Client: The target is phosphoribosyl-AMP cyclohydrolase from Candidatus Endolissoclinum faulkneri, possibly just one domain: MNDFTVKFAKSRDNNKAKESSKFAPEFKMDGLIPAIVLDVKTNKLLMMAWMDTRALSLTILTSNAHYYSRSRKKIWLKGESSGHIQLVKEIRLDCDQDTVLLLVEQVGSGACHLGYLSCFYRKVVRADSGLALEVVENRNTTRV

The starting design is an 83-residue minibinder: SLFQRFLNVVRRVLRRLGAREEFVEGAAEVIEQAFRRRGMDRTVHRMSADELVEVVRQVLGPKLREFLRALRADLREFLRELQ

Predicted starting complex, target first:
């Protein structure tokens, strides 16, 4: 009945609570906290995104990953239109509680809209014309 | 608009169940985005309460069972009042 209650401790308590078990995420940069996203089965890094308090609350209460788009100034459900949602299995905070770690089951072909499992599918290389990007991942056509 | 009235039903049910405003605002926003992407914002009056709840369930996931049940009830009343 009371599953909708998500409370964050206030920032004044954070200095005393750095070693504490109290949940007190620190929202900086225009009310945002960064989120690092790993595949729960492989620990492969999938993406990084940003959350405001609304996105984090939705993520906690629904177990579907929600993020905040800085360019669109809107929260969004990851994978809503494609069906490639991220089912959240575990949420961690770093030691200062200013970074969120999501361990997710990635539904569909991956976190990247181009079909790569990870958004980090290119590496920086030196080419004759200067710095360039080289694809280092294969597109994932099947997920387990 | 009629679609905004639908979203207000969603907000009202969430508030009645004790949801904080950041969750209420976030939920309404992602539901609105989903309905508009599917073109359902213009057809909400032609949908049954069960159809409306199913879209909301697809957006928010199945875990909020009491909310979805309460929403279905309020949407039946909302749709009846449109007659």
């Amino acid at each position: 009945m009371n599953d909708f209650t998500v409370k964050f401790a206030k920032s004044r308590d954070n200095n005393k609570a750095k070693e504490s078990s109290k949940f007190a995420p620190e929202f900086k940069m225009d009310g945002l906290i960064p989120a690092i996203v790993l595949d729960v089965k492989t620990n492969k890094l999938l993406m990084m995104a940003w959350m405001d308090t609304r996105a984090l609350s939705l993520t906690i209460l629904t177990s579907n990953a929600h993020y905040y788009s800085r360019s669109r100034k809107k929260i969004w459900l990851k994978g809503e239109s494609s069906g490639h949602i991220q089912l959240v299995k575990e949420i961690r905070l770093d030691c200062d509680q200013d970074t969120v770690l999501l361990l997710v089951e990635q539904v569909g072909s991956g976190a990247c809209h181009l079909g790569y499992l990870s958004c980090f599918y290119r590496k920086v290389v030196r080419a004759d014309s200067g710095l360039a990007l080289e694809v280092v991942e294969n597109r994932n056509t099947t997920r387990v | 608009s009629l679609f905004q009235r639908f979203l207000n039903v969603v907000r009202r049910v969430l508030r009645r169940l004790g949801a904080r405003e950041e969750f209420v605002e976030g939920a309404a926003e992602v539901i609105e985005q989903a309905f508009r992407r599917r073109g359902m914002d213009r057809t909400v009056h032609r949908m049954s309460a069960d159809e409306l709840v199913e879209v909301v369930r697809q957006v928010l996931g199945p875990k909020l069972r009491e909310f979805l049940r309460a929403l279905r009830a309020d949407l039946r009343e909302f749709l009846r009042e449109l007659q």

How does it sit?

Consultant: All structures and outcomes here are computed predictions, unchecked by experiment. The binder's Leu14, Leu17, Ala19, Phe23, Leu64 and Phe67 gather around target Phe4, on a loop. From the binder's second helix, Phe23 also meets target Ser57, Leu58, Leu61 and Thr62, while Val30 lies against target strand residues Ile75 and Trp76. Binder Glu29 forms a salt bridge with target Arg54, as do binder Arg37 and Arg38 with target Glu80.

Client: Call the best design so far the parent. Does editing the binder with Arg65Lys gain or lose affinity?

Consultant: Neither, as predicted. Arg65, in the fourth helix, has no steady contact, and lysine keeps the charge while only grazing target Asn2. The parent stays.

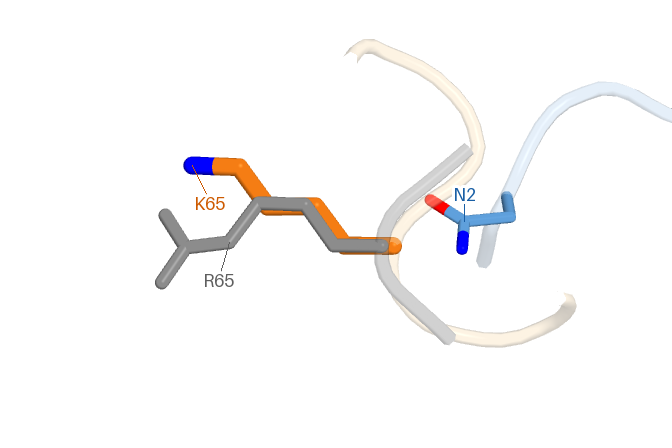
Arg65Lys near target Asn2, with the old side chain gray, the new one orange and target residues blue. Throughout, dashed lines are the polar contacts of just the one model drawn; the description keeps to bonds found in a majority of the models.

Client: Do Arg20Leu, Arg37Gly, Lys63Ala and Phe67Trp make the binder less effective?

Consultant: Yes, predicted less effective, with no reliable placement. Binder Arg20 and Lys63 lose side chains capable of hydrogen bonding near target Val6 and Ser63, and glycine cannot bridge to target Glu80. Any of the four edits could be responsible.

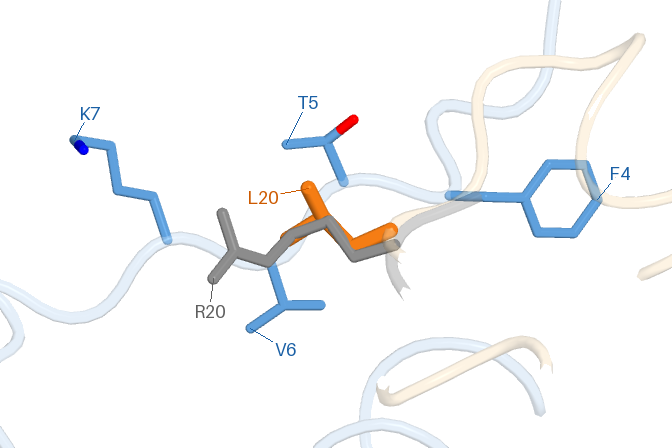
Arg20Leu with target Phe4, Thr5, Val6 and Lys7.

Client: Is binding diminished by Leu2Pro, Gly26Ser and Leu64Met?

Consultant: Yes, diminished in the prediction, and the pose is uncertain. In the parent, Leu2 makes no steady contact, Gly26 skims the target and Leu64 rests on target Phe4. Those contacts don't explain the loss.

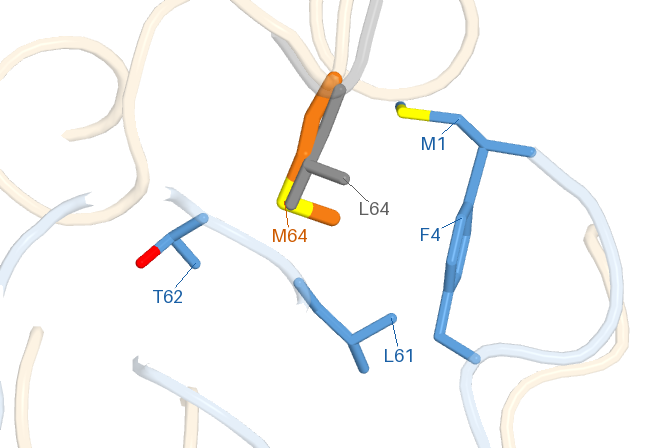
Leu64Met with target Met1, Phe4, Leu61 and Thr62.

Client: Is binding enhanced by Glu25Gly, Ala27Gly and Arg38Glu?

Consultant: No, predicted to be greatly diminished, without a dependable pose. Replacing Arg38 with an acid may repel its partner, target Glu80, and two new glycines may loosen the second helix.

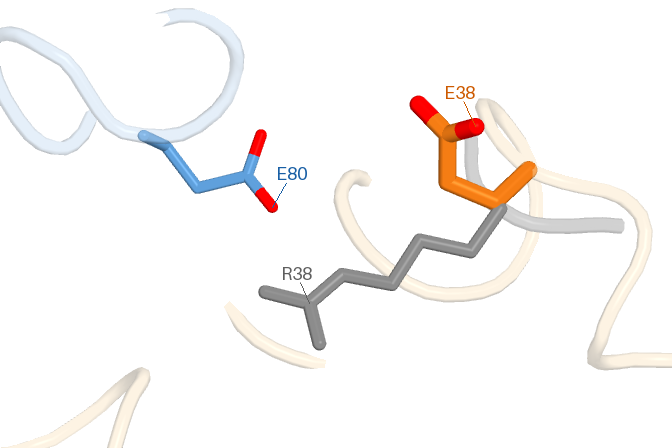
Arg38Glu laid onto the parent's pose, with target Glu80.

Client: What is expected from Glu22Leu, Phe23Trp, Val59Ser and Phe67Met?

Consultant: Binding is likely much impaired, and the placement is unclear. Tryptophan may overfill Phe23's site, but the edits also remove an acid beside target Arg54 and a ring against target Phe4.

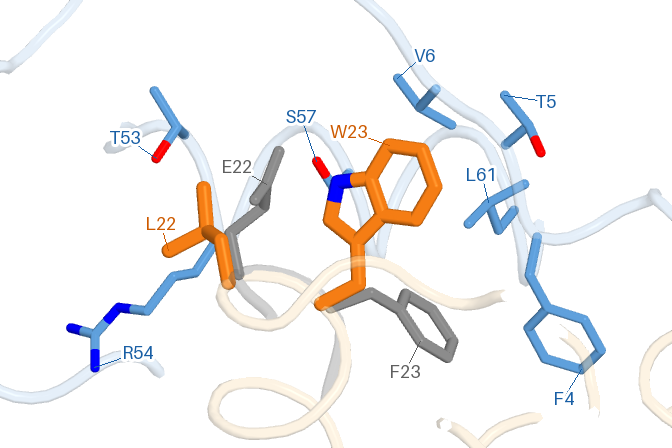
Phe23Trp and Glu22Leu laid onto the parent's pose, with target residues including Phe4, Arg54 and Leu61.

Client: Is Ala73Glu a downgrade?

Consultant: No, a predicted lateral move, so the parent stays. Neither residue at this fourth-helix position steadily touches the target.

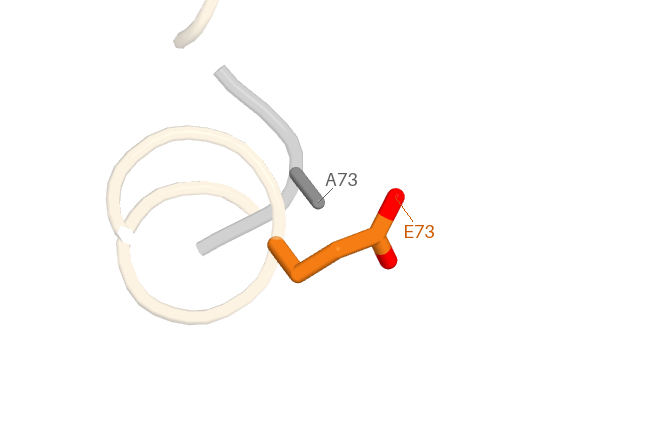
Ala73Glu, with no target residue close enough to draw.

Client: Does Leu17Phe gain or lose affinity?

Consultant: Neither, by prediction. Both side chains reach target Phe4 from the first helix, suggesting either hydrophobic shape serves. Leucine stays.

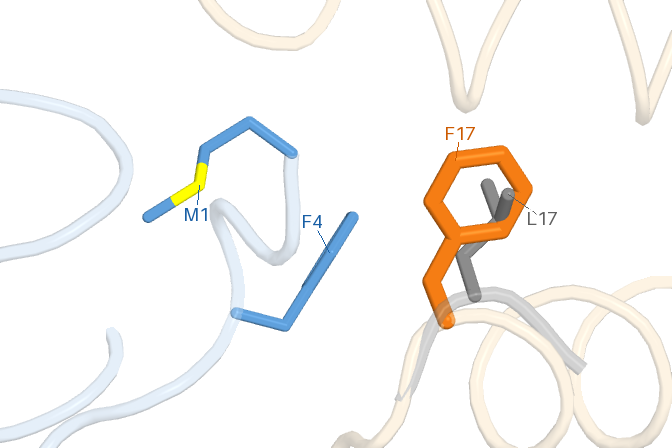
Leu17Phe with target Met1 and Phe4.

Client: Does Leu60Glu make the binder less effective?

Consultant: Yes, far less in the prediction, which finds no convincing pose. Leu60, in the third helix, leans on target Thr62. Glutamate probably puts a charge where a nonpolar contact keeps water out.

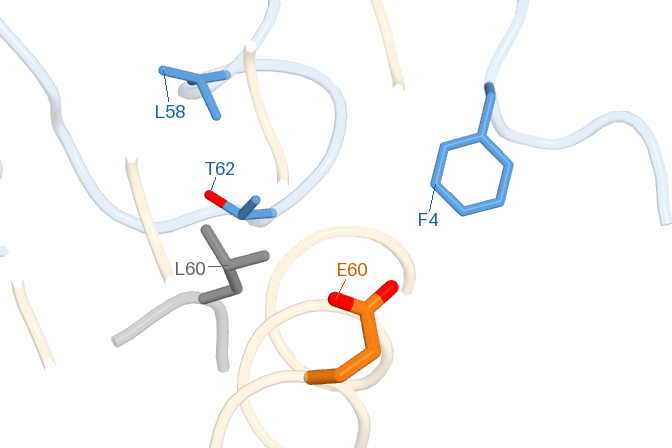
Leu60Glu laid onto the parent's pose, with target Phe4, Leu58 and Thr62.

Client: Is binding diminished by Leu17Tyr, Phe23Val and Val30Gln?

Consultant: Yes, predicted to fall sharply, with the pose in doubt. Valine shrinks the broad Phe23 contact, while the other edits bring polar groups to target Phe4, Ile75 and Trp76. Hydrophobic packing plausibly suffers at several points.

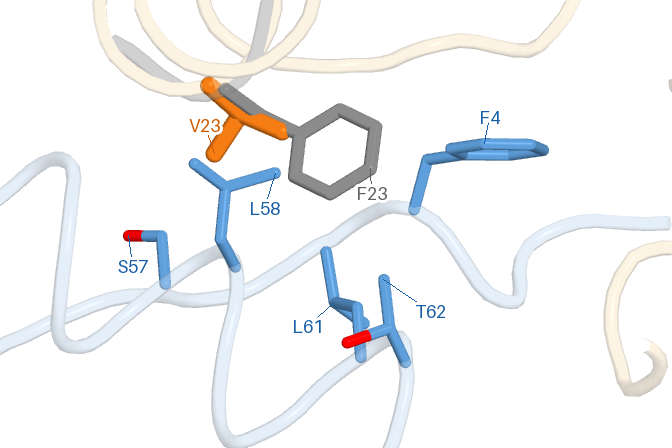
Phe23Val laid onto the parent's pose, with target Phe4, Ser57, Leu58, Leu61 and Thr62.

Client: Is binding enhanced by Ala27Lys, Arg37Ala and Val59Tyr?

Consultant: No, it is computed to be much diminished, with no trustworthy placement. Alanine cannot make Arg37's salt bridge with target Glu80, and the larger replacements may crowd target Leu58 and Leu77.

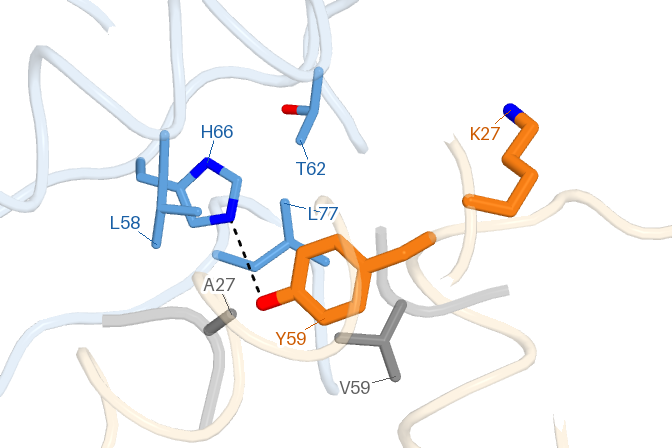
Val59Tyr and Ala27Lys with target Leu58, Thr62, His66 and Leu77.

Client: What is expected from Phe3Leu?

Consultant: Binding is likely comparable, and the parent stays. This first-helix position has no steady target contact either way.

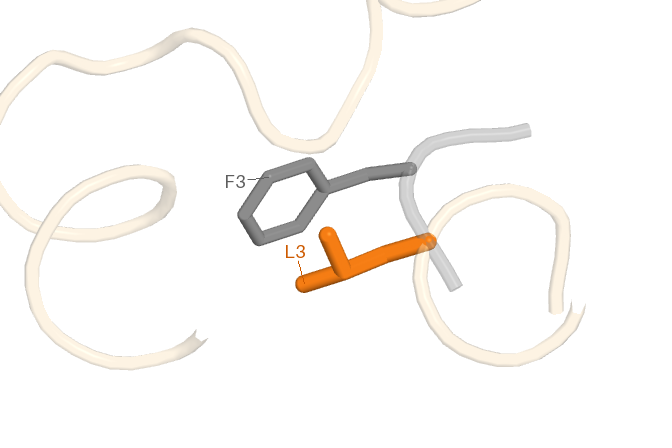
Phe3Leu, with no target residue within drawing range.

Client: Are Phe23Tyr, Arg38Ile and Phe67Met a downgrade?

Consultant: Yes, a large predicted downgrade, leaving the pose unresolved. They add a hydroxyl at a largely hydrophobic site, remove a charge facing target Glu80 and take a ring from target Phe4. Their effects cannot be separated.

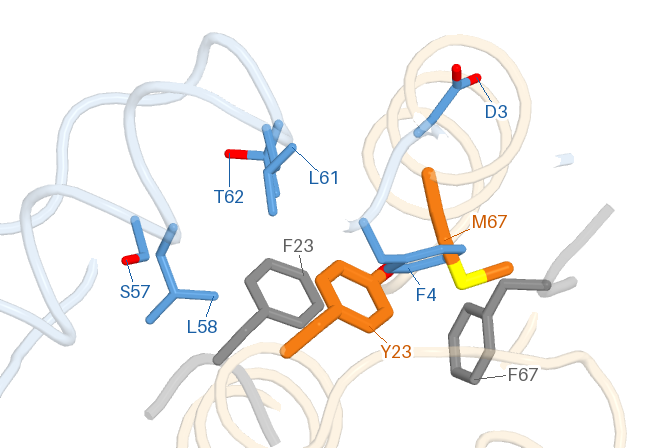
Phe23Tyr and Phe67Met laid onto the parent's pose, with target residues including Phe4, Leu58 and Leu61.

Client: Do Gly26Ser, Ala34Val and Leu68Tyr gain or lose affinity?

Consultant: They gain predicted affinity, making this candidate the parent. Val34 keeps alanine's contact with target Glu80 and reaches target Leu77, possibly filling a gap. Ser26 still only skims the target, and Tyr68 makes no steady contact. The pose shifts: binder Arg38 and Gln58 gain hydrogen bonds with target Glu80 and Asn64, while binder Glu29 leaves target Ile75. No single edit can be credited.

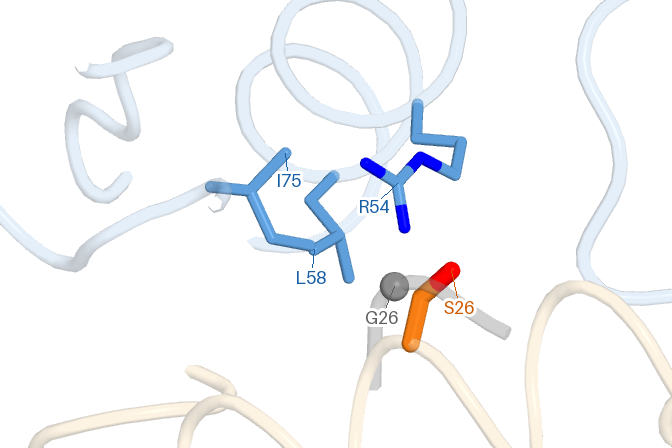
Gly26Ser with target Arg54, Leu58 and Ile75.

Client: Does Leu64Met alone make the binder less effective?

Consultant: No, predicted more effective, and it is carried forward. This loop position still touches target Phe4, and binder Val59 gains a backbone hydrogen bond to target His66. Flexible methionine may fit the ring better here, although it belonged to a losing combination on the starting design.

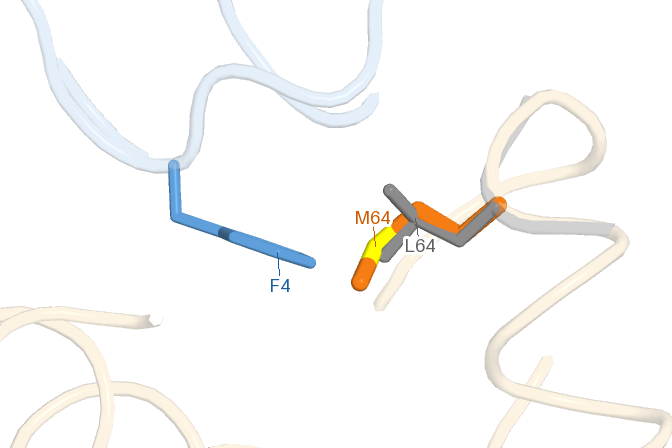
Leu64Met with target Phe4.

Client: Is binding diminished by Phe23Leu?

Consultant: Yes, severely in the prediction. Leucine still touches target Phe4, Leu58 and Leu61, so the partners alone don't explain it. The larger, flat ring probably fills that space better. Binder Val59 also loses its new hydrogen bond.

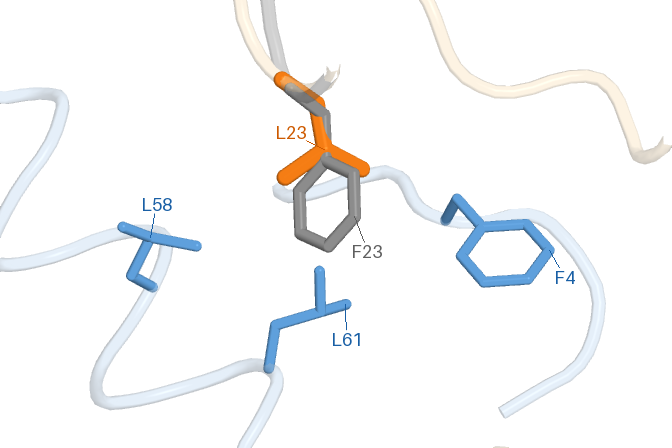
Phe23Leu with target Phe4, Leu58 and Leu61.

Client: Is binding enhanced by Phe23Ile?

Consultant: No, predicted to be greatly diminished. Isoleucine keeps target Leu61 but loses target Phe4 and Leu58. New contacts from binder Leu14 and Glu22 evidently don't compensate, again suggesting that hydrophobicity without the right shape is insufficient.

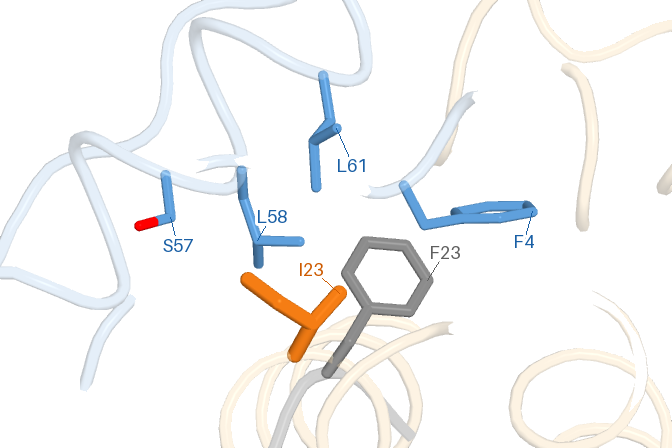
Phe23Ile with target Phe4, Ser57, Leu58 and Leu61.

Client: What is expected from Ser26Tyr, Arg38Ser, Val59Ser and Gly61Leu?

Consultant: Binding is likely much impaired, with no credible pose. Tyrosine and leucine add bulk where small residues sit near the target, which may cause crowding, and serine lacks Arg38's charge and reach toward target Glu80.

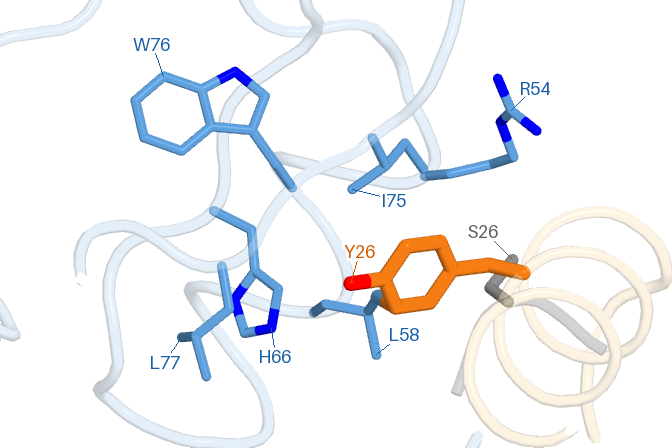
Ser26Tyr with target residues including Arg54, Leu58 and Ile75.

Client: Are Leu2Pro, Phe6Leu, Ala28Val and Val44Ile a downgrade?

Consultant: No, a predicted upgrade, and the new parent. None steadily touches the target before or after, so any effect is presumably indirect. Binder Ser26 now settles against target Leu58 and binder Arg37 hydrogen-bonds to target Ser81, though binder Val59 loses its bond to target His66.

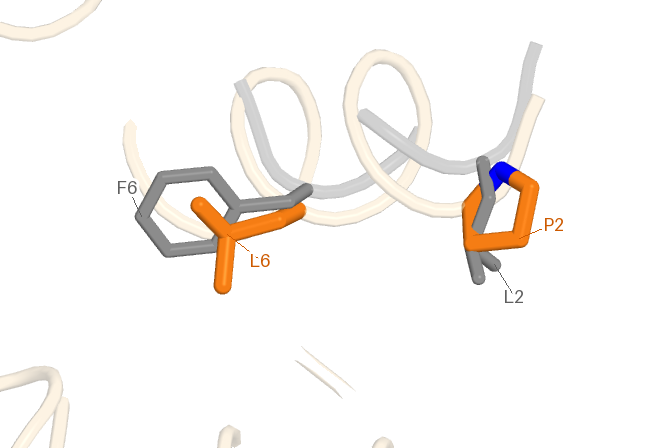
Leu2Pro and Phe6Leu, with no target residue near enough to draw.

Client: Does Arg38Gln gain or lose affinity?

Consultant: It loses predicted affinity. Glutamine keeps the hydrogen bond to target Glu80's backbone and even adds contact with target Ser81. The missing positive charge near that acid is a plausible cause.

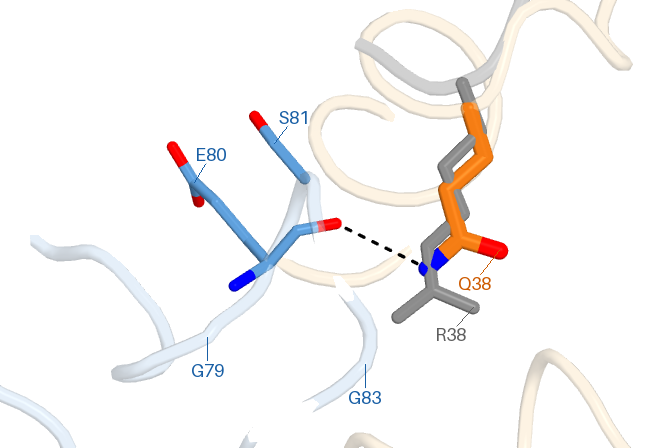
Arg38Gln with target Gly79, Glu80, Ser81 and Gly83.

Client: Which design is best overall?

Consultant: The one carrying Leu2Pro, Phe6Leu, Gly26Ser, Ala28Val, Ala34Val, Val44Ile, Leu64Met and Leu68Tyr. It is predicted to bind far better than the start, with a confidently modelled interface. Its sequence is: SPFQRLLNVVRRVLRRLGAREEFVESAVEVIEQVFRRRGMDRTIHRMSADELVEVVRQVLGPKMREFYRALRADLREFLRELQ

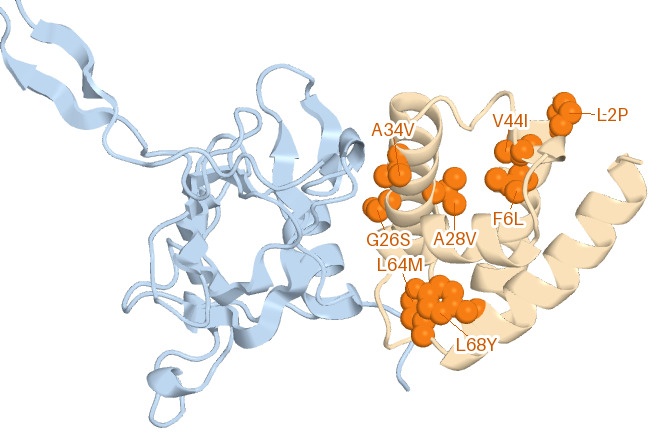
The final complex, with the target pale blue, the binder pale orange and side chains differing from the start as orange spheres.

Client: What does this target want from a binder?

Consultant: The predictions favor phenylalanine at binder position 23, against target Phe4, Leu58 and Leu61, with methionine at 64 also meeting target Phe4 and leucine at 60 on target Thr62. The best design has a small serine at 26, and compact valines at 30 and 34 against target Leu77 and its neighbors, though these were never tested singly. Its charges complement the target: binder Glu29 pairs with target Arg54, and binder Arg37 and Arg38 face target Glu80.

The clearest things to avoid are leucine or isoleucine at 23, an acid at 60 and trading Arg38 for neutral glutamine. Bulk at 26, 27, 59 or 61 is suspect, but only from combined edits. Those deserve caution, since Leu2Pro, Gly26Ser and Leu64Met fare worse together on the starting design, yet all appear in the best one.